The target is a Fido domain-containing protein from the Agaricomycetidae, a group of mushroom-forming fungi; the sequence may be one domain of a longer chain. Fido domains are best known for attaching AMP to other proteins. The binder is a nanobody (VHH), a single antibody domain that meets its target mainly through three loops, CDR1, CDR2 and CDR3. Every structure, contact and ranking described here is a model's prediction, and none was tested by experiment.

Target sequence: MAAHAPRLARLFSPTFARAINAQIVYPATSQVINPNELEFALAKPLHKAHYQLESSAADLAASLSYGIIKGHPFLDGNKRTAFFLANEYVRAQGLPGLADGGKVGCP

Starting nanobody, the first working design: QVKLQESGGGLVQPGESLTLSCAVSVREFGNYIHGWYRQAPGKQREMVASILLFGSTYYLDSVKGRFTVSRDNTKNTVKLQMNSLKPEDTAIYYCNALVAEGGEVKRYWGQGTQVTVSS

Predicted complex (target, then binder):
């Protein structure tokens, strides 16, 4: 059961998401073009967990990634940022994620 | 304030291995994303490998399968294992940290360590 969403909301802040995007788009500068969409996307796992008791860690991570992709909060790198945020979200809940061993193998 | 110090660079032959190490000195909370970047003469600095707060990793396509980034939270070190080195890997390698503070993302660099792969 992914009941840790409120705790994870504090760790997966807008500033953390911006740091991931900054790493991904380098040497371009990270830019948030829709800051409200960023905050909304980061709140989605909490909202989903509140209203859907059966949500898994993977379901919450998918909600997070979908919110980033759909909301397009960054100028560039939204898909890659969404993927790494979601993978980190799963790992933060004690699961291995998709990039264990240093490789990204799955969309 | 974050301070980064690289070590482990050197001169090697193609096919050999090197391990780079980065001692990370951190002073405050924040999201710390670490990476290894490289810059060859006349080229723009590029990200080679990144390791995120909870251990997700990301690699430049040309180094996938050969390089492995890792993090030891108890020793505050970030390492880059470089196997099957090629002349194309010759560059100055920089340790990098990204910290999100006060609505800004701050990027910190080490001084760099030279890796030379001679043919």
């Amino acid at each position: 059961m992914a009941a840790h969403a409120p705790r994870l909301a504090r760790l997966f802040s807008p500033t953390f998401a911006r740091a991931i995007n900054a790493q991904i788009v380098y040497p371009a500068t990270s830019q948030v073009i829709n800051p409200n969409e960023l905050e909304f996307a980061l709140a989605k796992p909490l909202h989903k967990a509140h209203y859907q008791l059966e949500s898994s860690a993977a379901d919450l991570a998918a909600s997070l990634s979908y919110g980033i992709i759909k909301g397009h909060p960054f100028l560039d790198g939204n898909k890659r940022t969404a993927f790494f945020l979601a993978n980190e979200y799963v790992r933060a809940q004690g699961l291995p994620g998709l990039a264990d061993g240093g490789k990204v193998g799955c969309p | 304030q974050v301070k980064l110090q690289e070590s482990g660079g050197g001169l090697v032959q193609p096919g050999e291995s090197l391990t780079l190490s980065c001692a990370v000195s951190v002073r405050e909370f924040g999201n710390y994303i670490h990476g290894w970047y490289r810059q060859a003469p006349g080229k723009q600095r590029e990200m080679v490998a990144s390791i995120l707060l909870f251990g997700s990793t990301y690699y430049l396509d040309s180094v996938k399968g050969r390089f492995t980034v890792s993090r030891d939270n108890t020793k505050n070190t970030v390492k880059l294992q470089m196997n099957s080195l090629k002349p194309e890997d010759t560059a100055i390698y920089y340790c990098n940290a990204l910290v999100a503070e006060g609505g800004e993302v701050k990027r910190y660099w080490g001084q760099g360590t030279q890796v030379t792969v001679s043919s």

Both chains are numbered sequentially from their first residue, so the nanobody numbers follow no antibody scheme.

The site is mostly helical. One part, around the target's F16, A19, I20 and Q23, is largely nonpolar, with Q23 as its polar feature. A second helical stretch carries F84, N87, E88 and R91, while F12 and Y26 sit in loops. In the starting design, CDR2 covered the E88 side, I33 of CDR1 lay over F16, A19, I20 and Q23, and CDR3 reached T15, R18, A19, Q23 and Y26. Each mutant below was compared with the working design of its moment and replaced it only if it ranked higher.

## Mutant 1: G55N

G55 sits in CDR2, and this mutation gave it a polar side chain. The mutant ranked level with the working design, which stayed unchanged. G55 had made a backbone hydrogen bond to the target's E88; N55 had only light contact with E88 and R91. The loss may have been tolerable because the neighboring L53, F54 and S56 also hydrogen-bonded to E88.

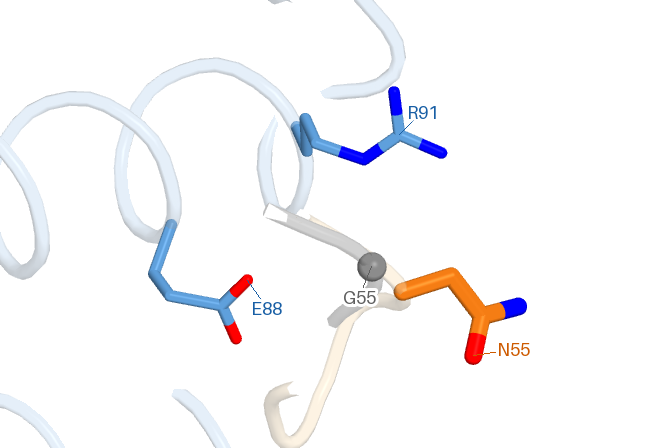
G55N in close-up, with the old side chain gray, the new one orange and target residues E88 and R91 blue. Here and below, any dashes link polar atoms that lie close in one sampled model; the text goes by what most predictions agree on, which may be fewer bonds.

## Mutant 2: F54Y + A100F

F54 is in CDR2 and A100 in CDR3. Together, the two mutations were expected to hurt badly, and neither was kept. F54 had rested on the target's F12, E88, R91 and A92, with backbone hydrogen bonds to E88 and R91, while A100 touched T15. The mutant could not be placed reliably, so its contacts are unknown. The bulk of F100, where a small alanine had fitted, may have been a problem, but the pair was not separated.

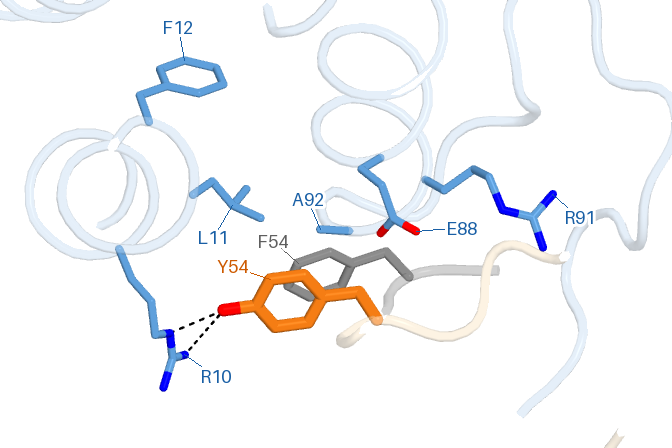
F54Y in close-up, with target residues including L11, F12, E88, R91 and A92.

## Mutant 3: R107L

R107 lies near the end of CDR3, and leucine removed its charge. The ranking hardly moved, so the working design kept its arginine. R107's side chain had hydrogen-bonded to Q23 and to the backbone of A22, and had rested on Y26; L107 retained only Y26. The binder also settled differently: Y37 and N96 of the nanobody gained hydrogen bonds to Q23, while I33 lost F16 and S56 lost its bond to N87. The new polar contacts probably offset the lost ones.

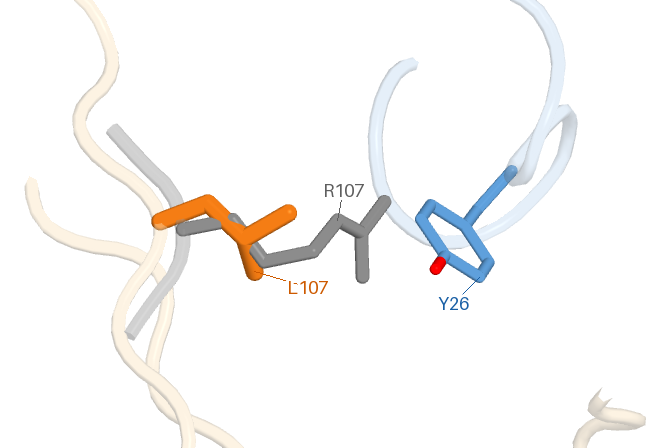
R107L beside target residue Y26, with the old binder laid onto the new pose.

## Mutant 4: G35P + R107S

This mutant changed G35, in CDR1, and again R107. It too ranked about the same, and neither mutation was carried forward. P35 rested more firmly on the target's Q23 than G35 had, whereas S107 lost all of the arginine's contacts. As the binder shifted, Y37 gained a hydrogen bond to the backbone of Q23 and S56 lost N87. These gains and losses may roughly cancel, though the two mutations cannot be judged apart.

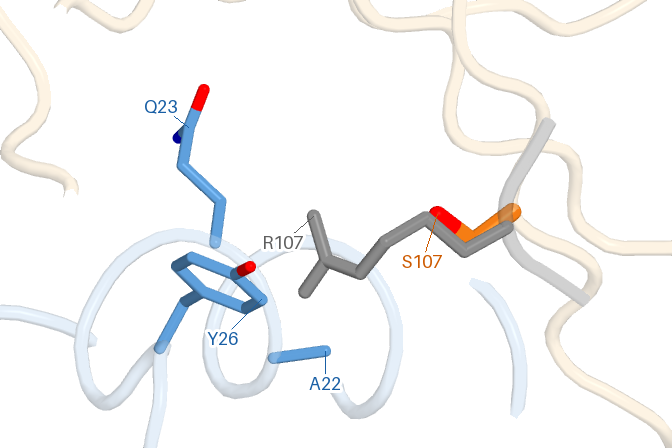
R107S in close-up, with target residues A22, Q23 and Y26.

## Mutant 5: F54G + G103D

Here F54 lost its side chain entirely, and G103 in CDR3 gained an acid. The mutant ranked far lower, and the working design stood. None of F54's contacts with F12, E88, R91 and A92 survived, and neither did its backbone bonds. The nearby S56 lost its hydrogen bonds to N87 and E88. D103 made no lasting contact, where G103 had lightly touched T15 and R18. Glycine has no side chain to fill the space left by phenylalanine, which is a likely part of the cost.

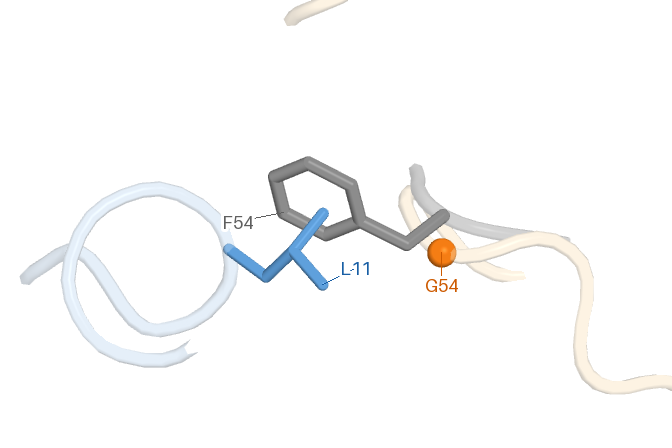
F54G near target residue L11, with the old binder laid onto the new pose.

## Mutant 6: F54L + Y58V + E104F

Two CDR2 residues and one in CDR3 changed together, all to nonpolar side chains. This was expected to hurt badly, and nothing was kept. F54 had its usual contacts around E88, Y58 lay against F84, and E104 only grazed R18. No trustworthy placement emerged for the mutant. Losing two aromatic rings from CDR2 may have mattered, but the three changes remain entangled.

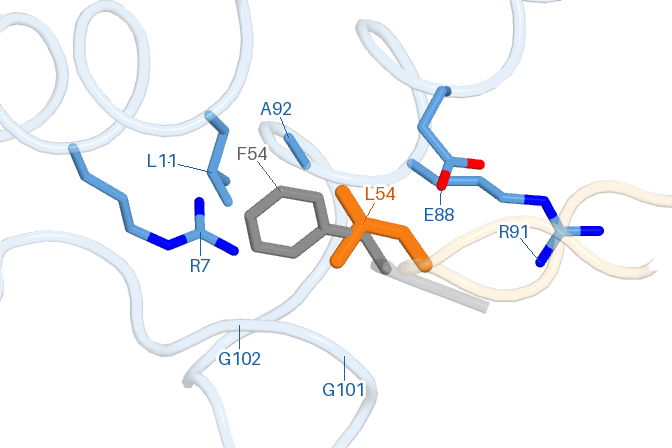
F54L in close-up, with target residues including L11, E88, R91 and A92.

## Mutant 7: I33A + Y58I + L98R

One residue changed in each CDR. The combination ranked far below the working design, which was retained. I33 had covered F16, A19, I20 and Q23; Y58 had covered F84; the nanobody's L98 had rested on A19 and Q23. The new arrangement was too uncertain to read. Placing arginine's charge against A19 is one plausible difficulty, and the smaller A33 may be another.

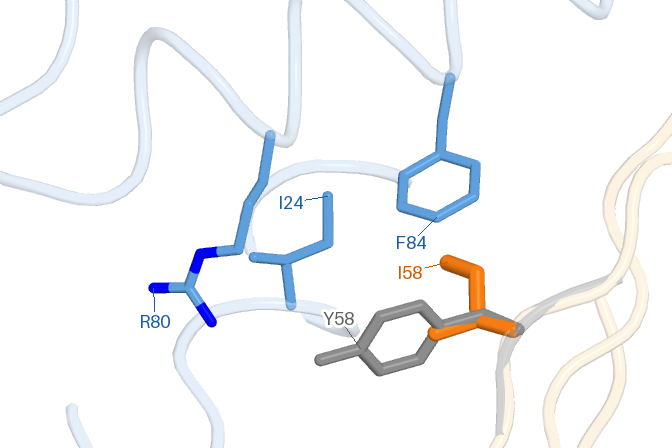
Y58I near target residues I24, R80 and F84, with the mutant laid onto the earlier pose.

## Mutant 8: L98I + K106E + R107L

All three mutations fall in CDR3, and one of them, R107L, had been tried alone. The trio ranked higher and became the working design, carrying I98, E106 and L107 forward. I98 kept the old leucine's contacts with A19 and Q23, position 106 touched nothing before or after, and L107 only brushed Y26. S56 lost its hydrogen bond to N87. The contacts do not explain the gain. Since R107L alone had made little difference, the benefit presumably needs at least one of the other two.

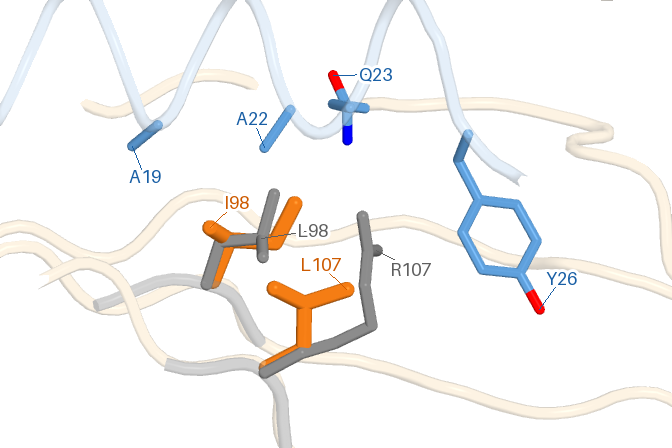
L98I and R107L in close-up, with target residues A19, A22, Q23 and Y26.

## Mutant 9: I33F + G35E + S50K

Two CDR1 residues and one in CDR2 grew larger, two of them gaining charge. The mutant was expected to hurt badly and was dropped. I33 had rested on F16, A19 and I20, S50 had hydrogen-bonded to Q23, and G35 had only brushed Q23. The prediction gave no dependable view of the replacements. Crowding around Q23 is a reasonable suspicion, but it cannot be pinned on one residue.

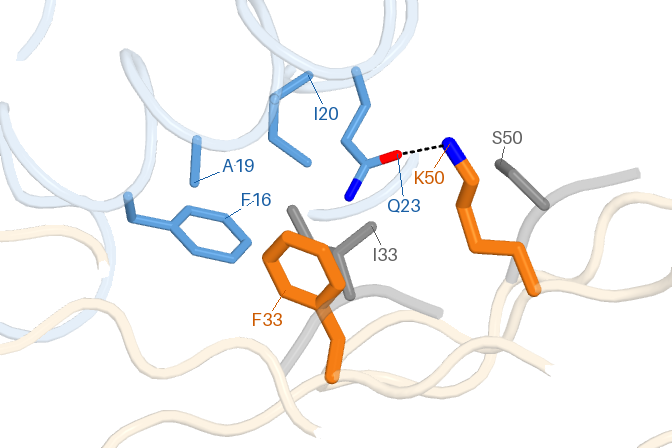
I33F and S50K in close-up, with target residues F16, A19, I20 and Q23.

## Mutant 10: G35K + G55S + Y58L

This mutant combined one CDR1 mutation with two in CDR2. It ranked far lower, leaving the working design in place. Y58 had rested on F84 and hydrogen-bonded to N87, G55 had bonded to E88 through its backbone, and G35 had touched Q23 lightly. The mutant's own contacts could not be resolved. Leucine cannot replace tyrosine's hydrogen bond, which may be part of the loss.

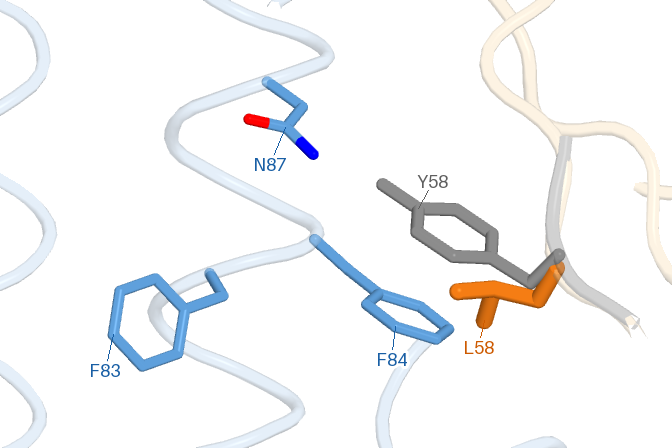
Y58L near target residues F83, F84 and N87, with the mutant laid onto the earlier pose.

## Mutant 11: E28D

E28 is in CDR1, away from the target, and aspartate is the same charge on a shorter side chain. The mutant ranked higher, so D28 joined the working design. Neither side chain contacted the target. The differences appeared in CDR3, where A100 gained a backbone hydrogen bond with F16 and moved from T15 onto F16, and the backbone of G102 bonded to T15. How a change at 28 would bring this about is not clear from the contacts.

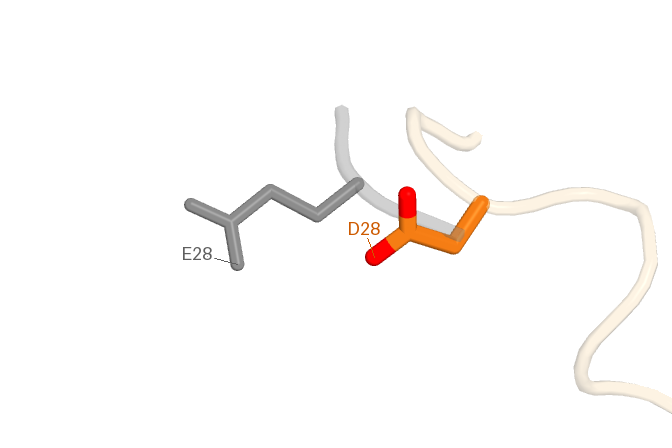
E28D with the old binder laid onto the new pose; no target residue is close enough to be drawn.

## Mutant 12: F54G + Y58F + E101V

Glycine returned at position 54, alongside Y58F in CDR2 and E101V in CDR3. The mutant was expected to hurt badly, and none of it was adopted. By now F54 touched the target's L11, F12, F16, E88, A92, L95 and L98. Y58 lay on F83 and F84 with a hydrogen bond to N87, and E101 grazed T15. The mutant's pose was unreliable. The loss of F54's large nonpolar surface probably contributed; the shares of the other two are unknown.

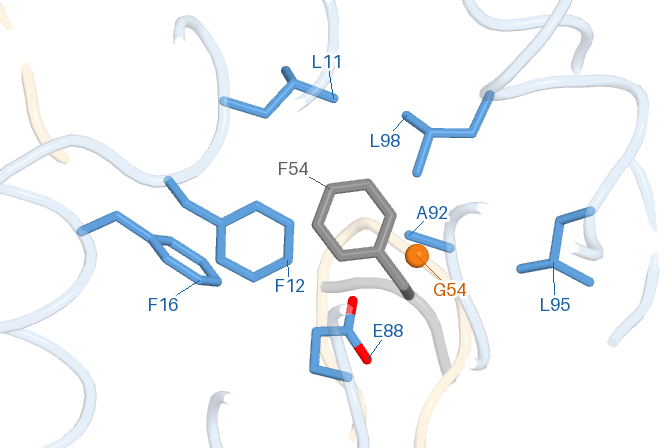
F54G in close-up, with target residues including F12, F16, E88, A92, L95 and L98.

## Mutant 13: E101H

E101, in CDR3, exchanged its acid for a histidine. The mutant ranked lower, and E101 stayed. Position 101 touched T15 only lightly in both versions. Elsewhere, A100 gained T15, but I33 lost Q23, L52 lost I20 and F54 lost F16. That thinning of nonpolar contact may account for the drop, although nothing at 101 itself shows why it occurred.

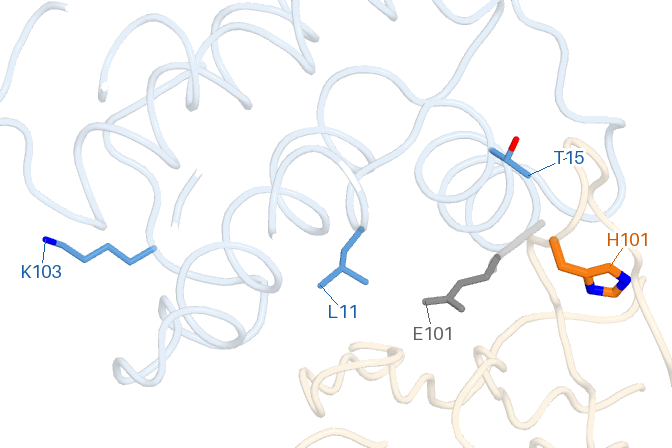
E101H in close-up, with target residues L11, T15 and K103.

## Mutant 14: L52F + L53V

These neighbors sit in CDR2, one changing to a larger side chain and the other to a smaller one. The pair ranked higher, and both mutations entered the working design. L52 had rested on I20, F84 and E88; F52 kept all three and added Q23. V53 preserved L53's contact with F16 and its backbone hydrogen bond to E88. G55 and N96 gained hydrogen bonds to E88 and Q23, while H34 lost one to Q23 and F54 lost L11. The broader reach of F52 is a likely contributor, though V53 was never tested apart from it.

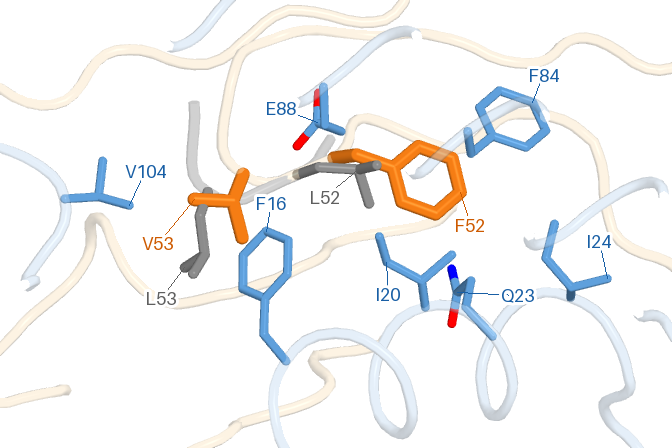
L52F and L53V in close-up, with target residues including F16, I20, Q23, F84 and E88.

## Mutant 15: N31R + N96T + V105D

One CDR1 residue and two in CDR3 changed here. The mutant ranked lower, so all three were left behind. D105 formed a salt bridge with the target's R18, but V105's contacts with R18 and A19 went. T96 lost N96's hydrogen bond to Q23, and R31 merely grazed L11. The binder also moved: Y58 gained I24 and a hydrogen bond to R80, while I98 lost A19 and A22. The salt bridge apparently did not repay these losses.

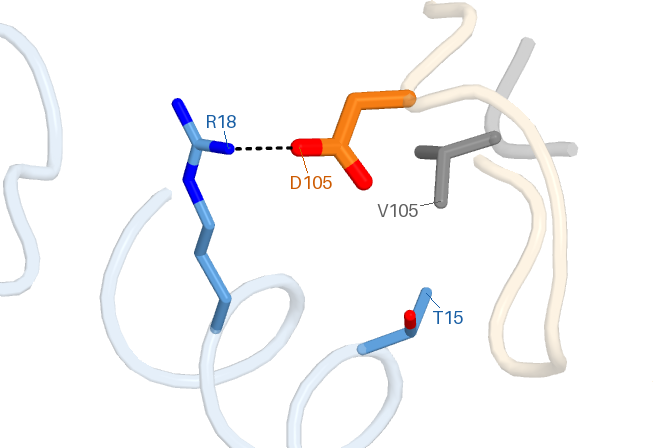
V105D near target residues T15 and R18, with the old binder laid onto the new pose.

## Mutant 16: G30S + F54Y + I98G

The changes covered all three CDRs, with F54Y appearing again. This mutant was expected to hurt, and the working design held. Y54 kept F16, E88, A92 and both backbone hydrogen bonds, giving up F12 for L11 and R91. Position 30 stayed clear of the target. G98, however, only grazed Q23, where I98 had covered A19, A22 and Q23, and S50 lost its hydrogen bond to Q23. The missing side chain at 98 is the more visible loss, but the test does not isolate it.

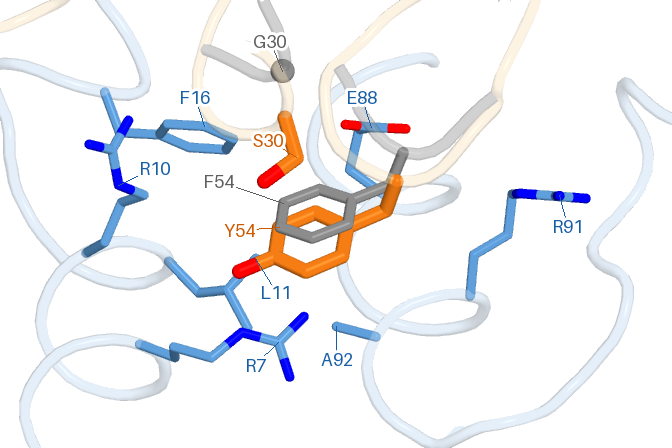
F54Y and G30S in close-up, with target residues including L11, F16, E88, R91 and A92.

## Mutant 17: D28L

Position 28 changed again, this time from an acid to a nonpolar leucine. The ranking was about the same, and D28 remained. Neither side chain held any contact with the target, which fits the small effect.

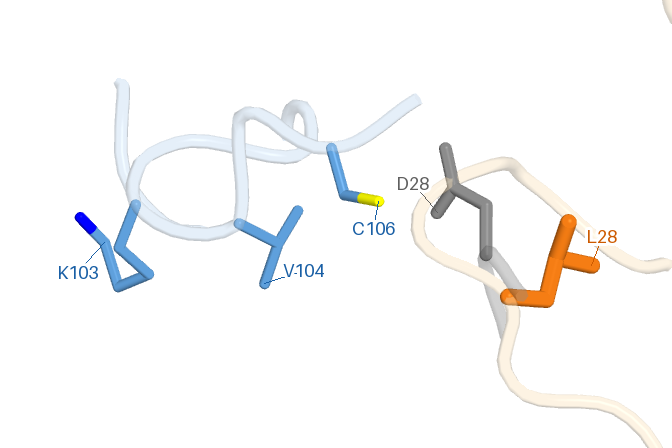
D28L in close-up, with target residues K103, V104 and C106.

## Mutant 18: I33R + G35N + S50G

Three positions around Q23 changed at once, two in CDR1 and one in CDR2. The mutant ranked far lower and was not adopted. R33 contacted F16, A19 and Q23 and hydrogen-bonded to the backbone of F16, and N35 bonded to Q23. Against that, G50 lost S50's bond to Q23, N96 lost its own, and I98 lost A19. The contact changes alone do not explain so large a drop; arginine's charge in a mostly nonpolar patch may be one cause.

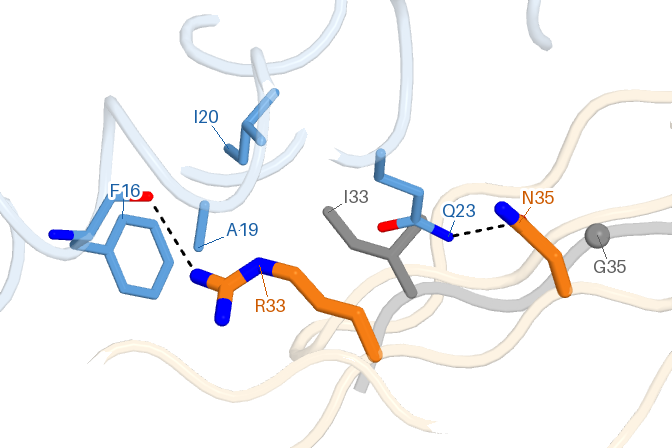
I33R and G35N in close-up, with target residues F16, A19, I20 and Q23.

## The final design

The best design overall was the one set by L52F + L53V. It differs from the start by E28D, L52F, L53V, L98I, K106E and R107L, and is predicted to rank far higher, with a confidently modelled interface.

Final nanobody: QVKLQESGGGLVQPGESLTLSCAVSVRDFGNYIHGWYRQAPGKQREMVASIFVFGSTYYLDSVKGRFTVSRDNTKNTVKLQMNSLKPEDTAIYYCNAIVAEGGEVELYWGQGTQVTVSS

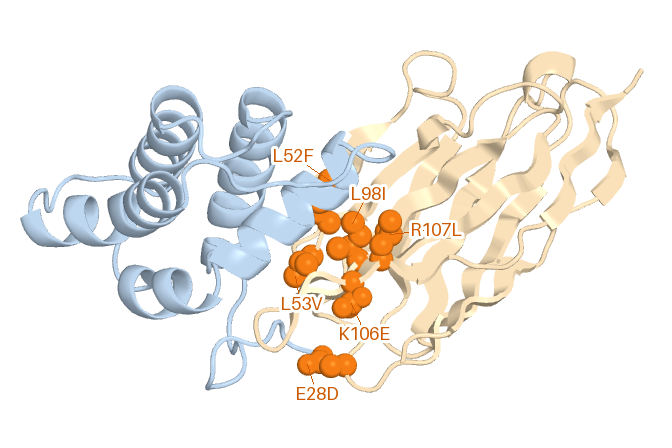
The whole final complex, with the target pale blue, the binder pale orange and the side chains that differ from the start shown as orange spheres.

## What this target wants from a binder

The predictions favor a nonpolar CDR2 surface edged with hydrogen bonds. At 54, a large aromatic side chain looks best: every mutant lacking one ranked far lower, and tyrosine kept most contacts in one pose, though no change there was tested alone. At 52, phenylalanine reaches I20, Q23, F84 and E88, and valine at 53 suffices beside F16. Tyrosine at 58 is worth keeping against F84, since all four replacements came in mutants that fell badly, always with other changes.

Over A19 and Q23, the predictions favor medium-sized nonpolar side chains, isoleucine at both 33 and 98. Alanine, phenylalanine and arginine at 33, and arginine and glycine at 98, all appeared in lower-ranked mutants. Serine at 50 and asparagine at 96 supply hydrogen bonds to Q23 and are sensible to retain. Valine at 105 suits R18 and A19 better, on this evidence, than an acid that gains a salt bridge.

Some positions look forgiving. Arginine at 107 can be replaced despite its hydrogen bonds, G55 tolerated asparagine, and 28 accepted leucine with little change. E101, by contrast, is better left alone despite its light contact. What to avoid is charge or extra bulk around Q23, and empty space where F54 or I98 should be. A new hydrogen bond or salt bridge is no assurance of a better binder if the surrounding nonpolar contacts are lost.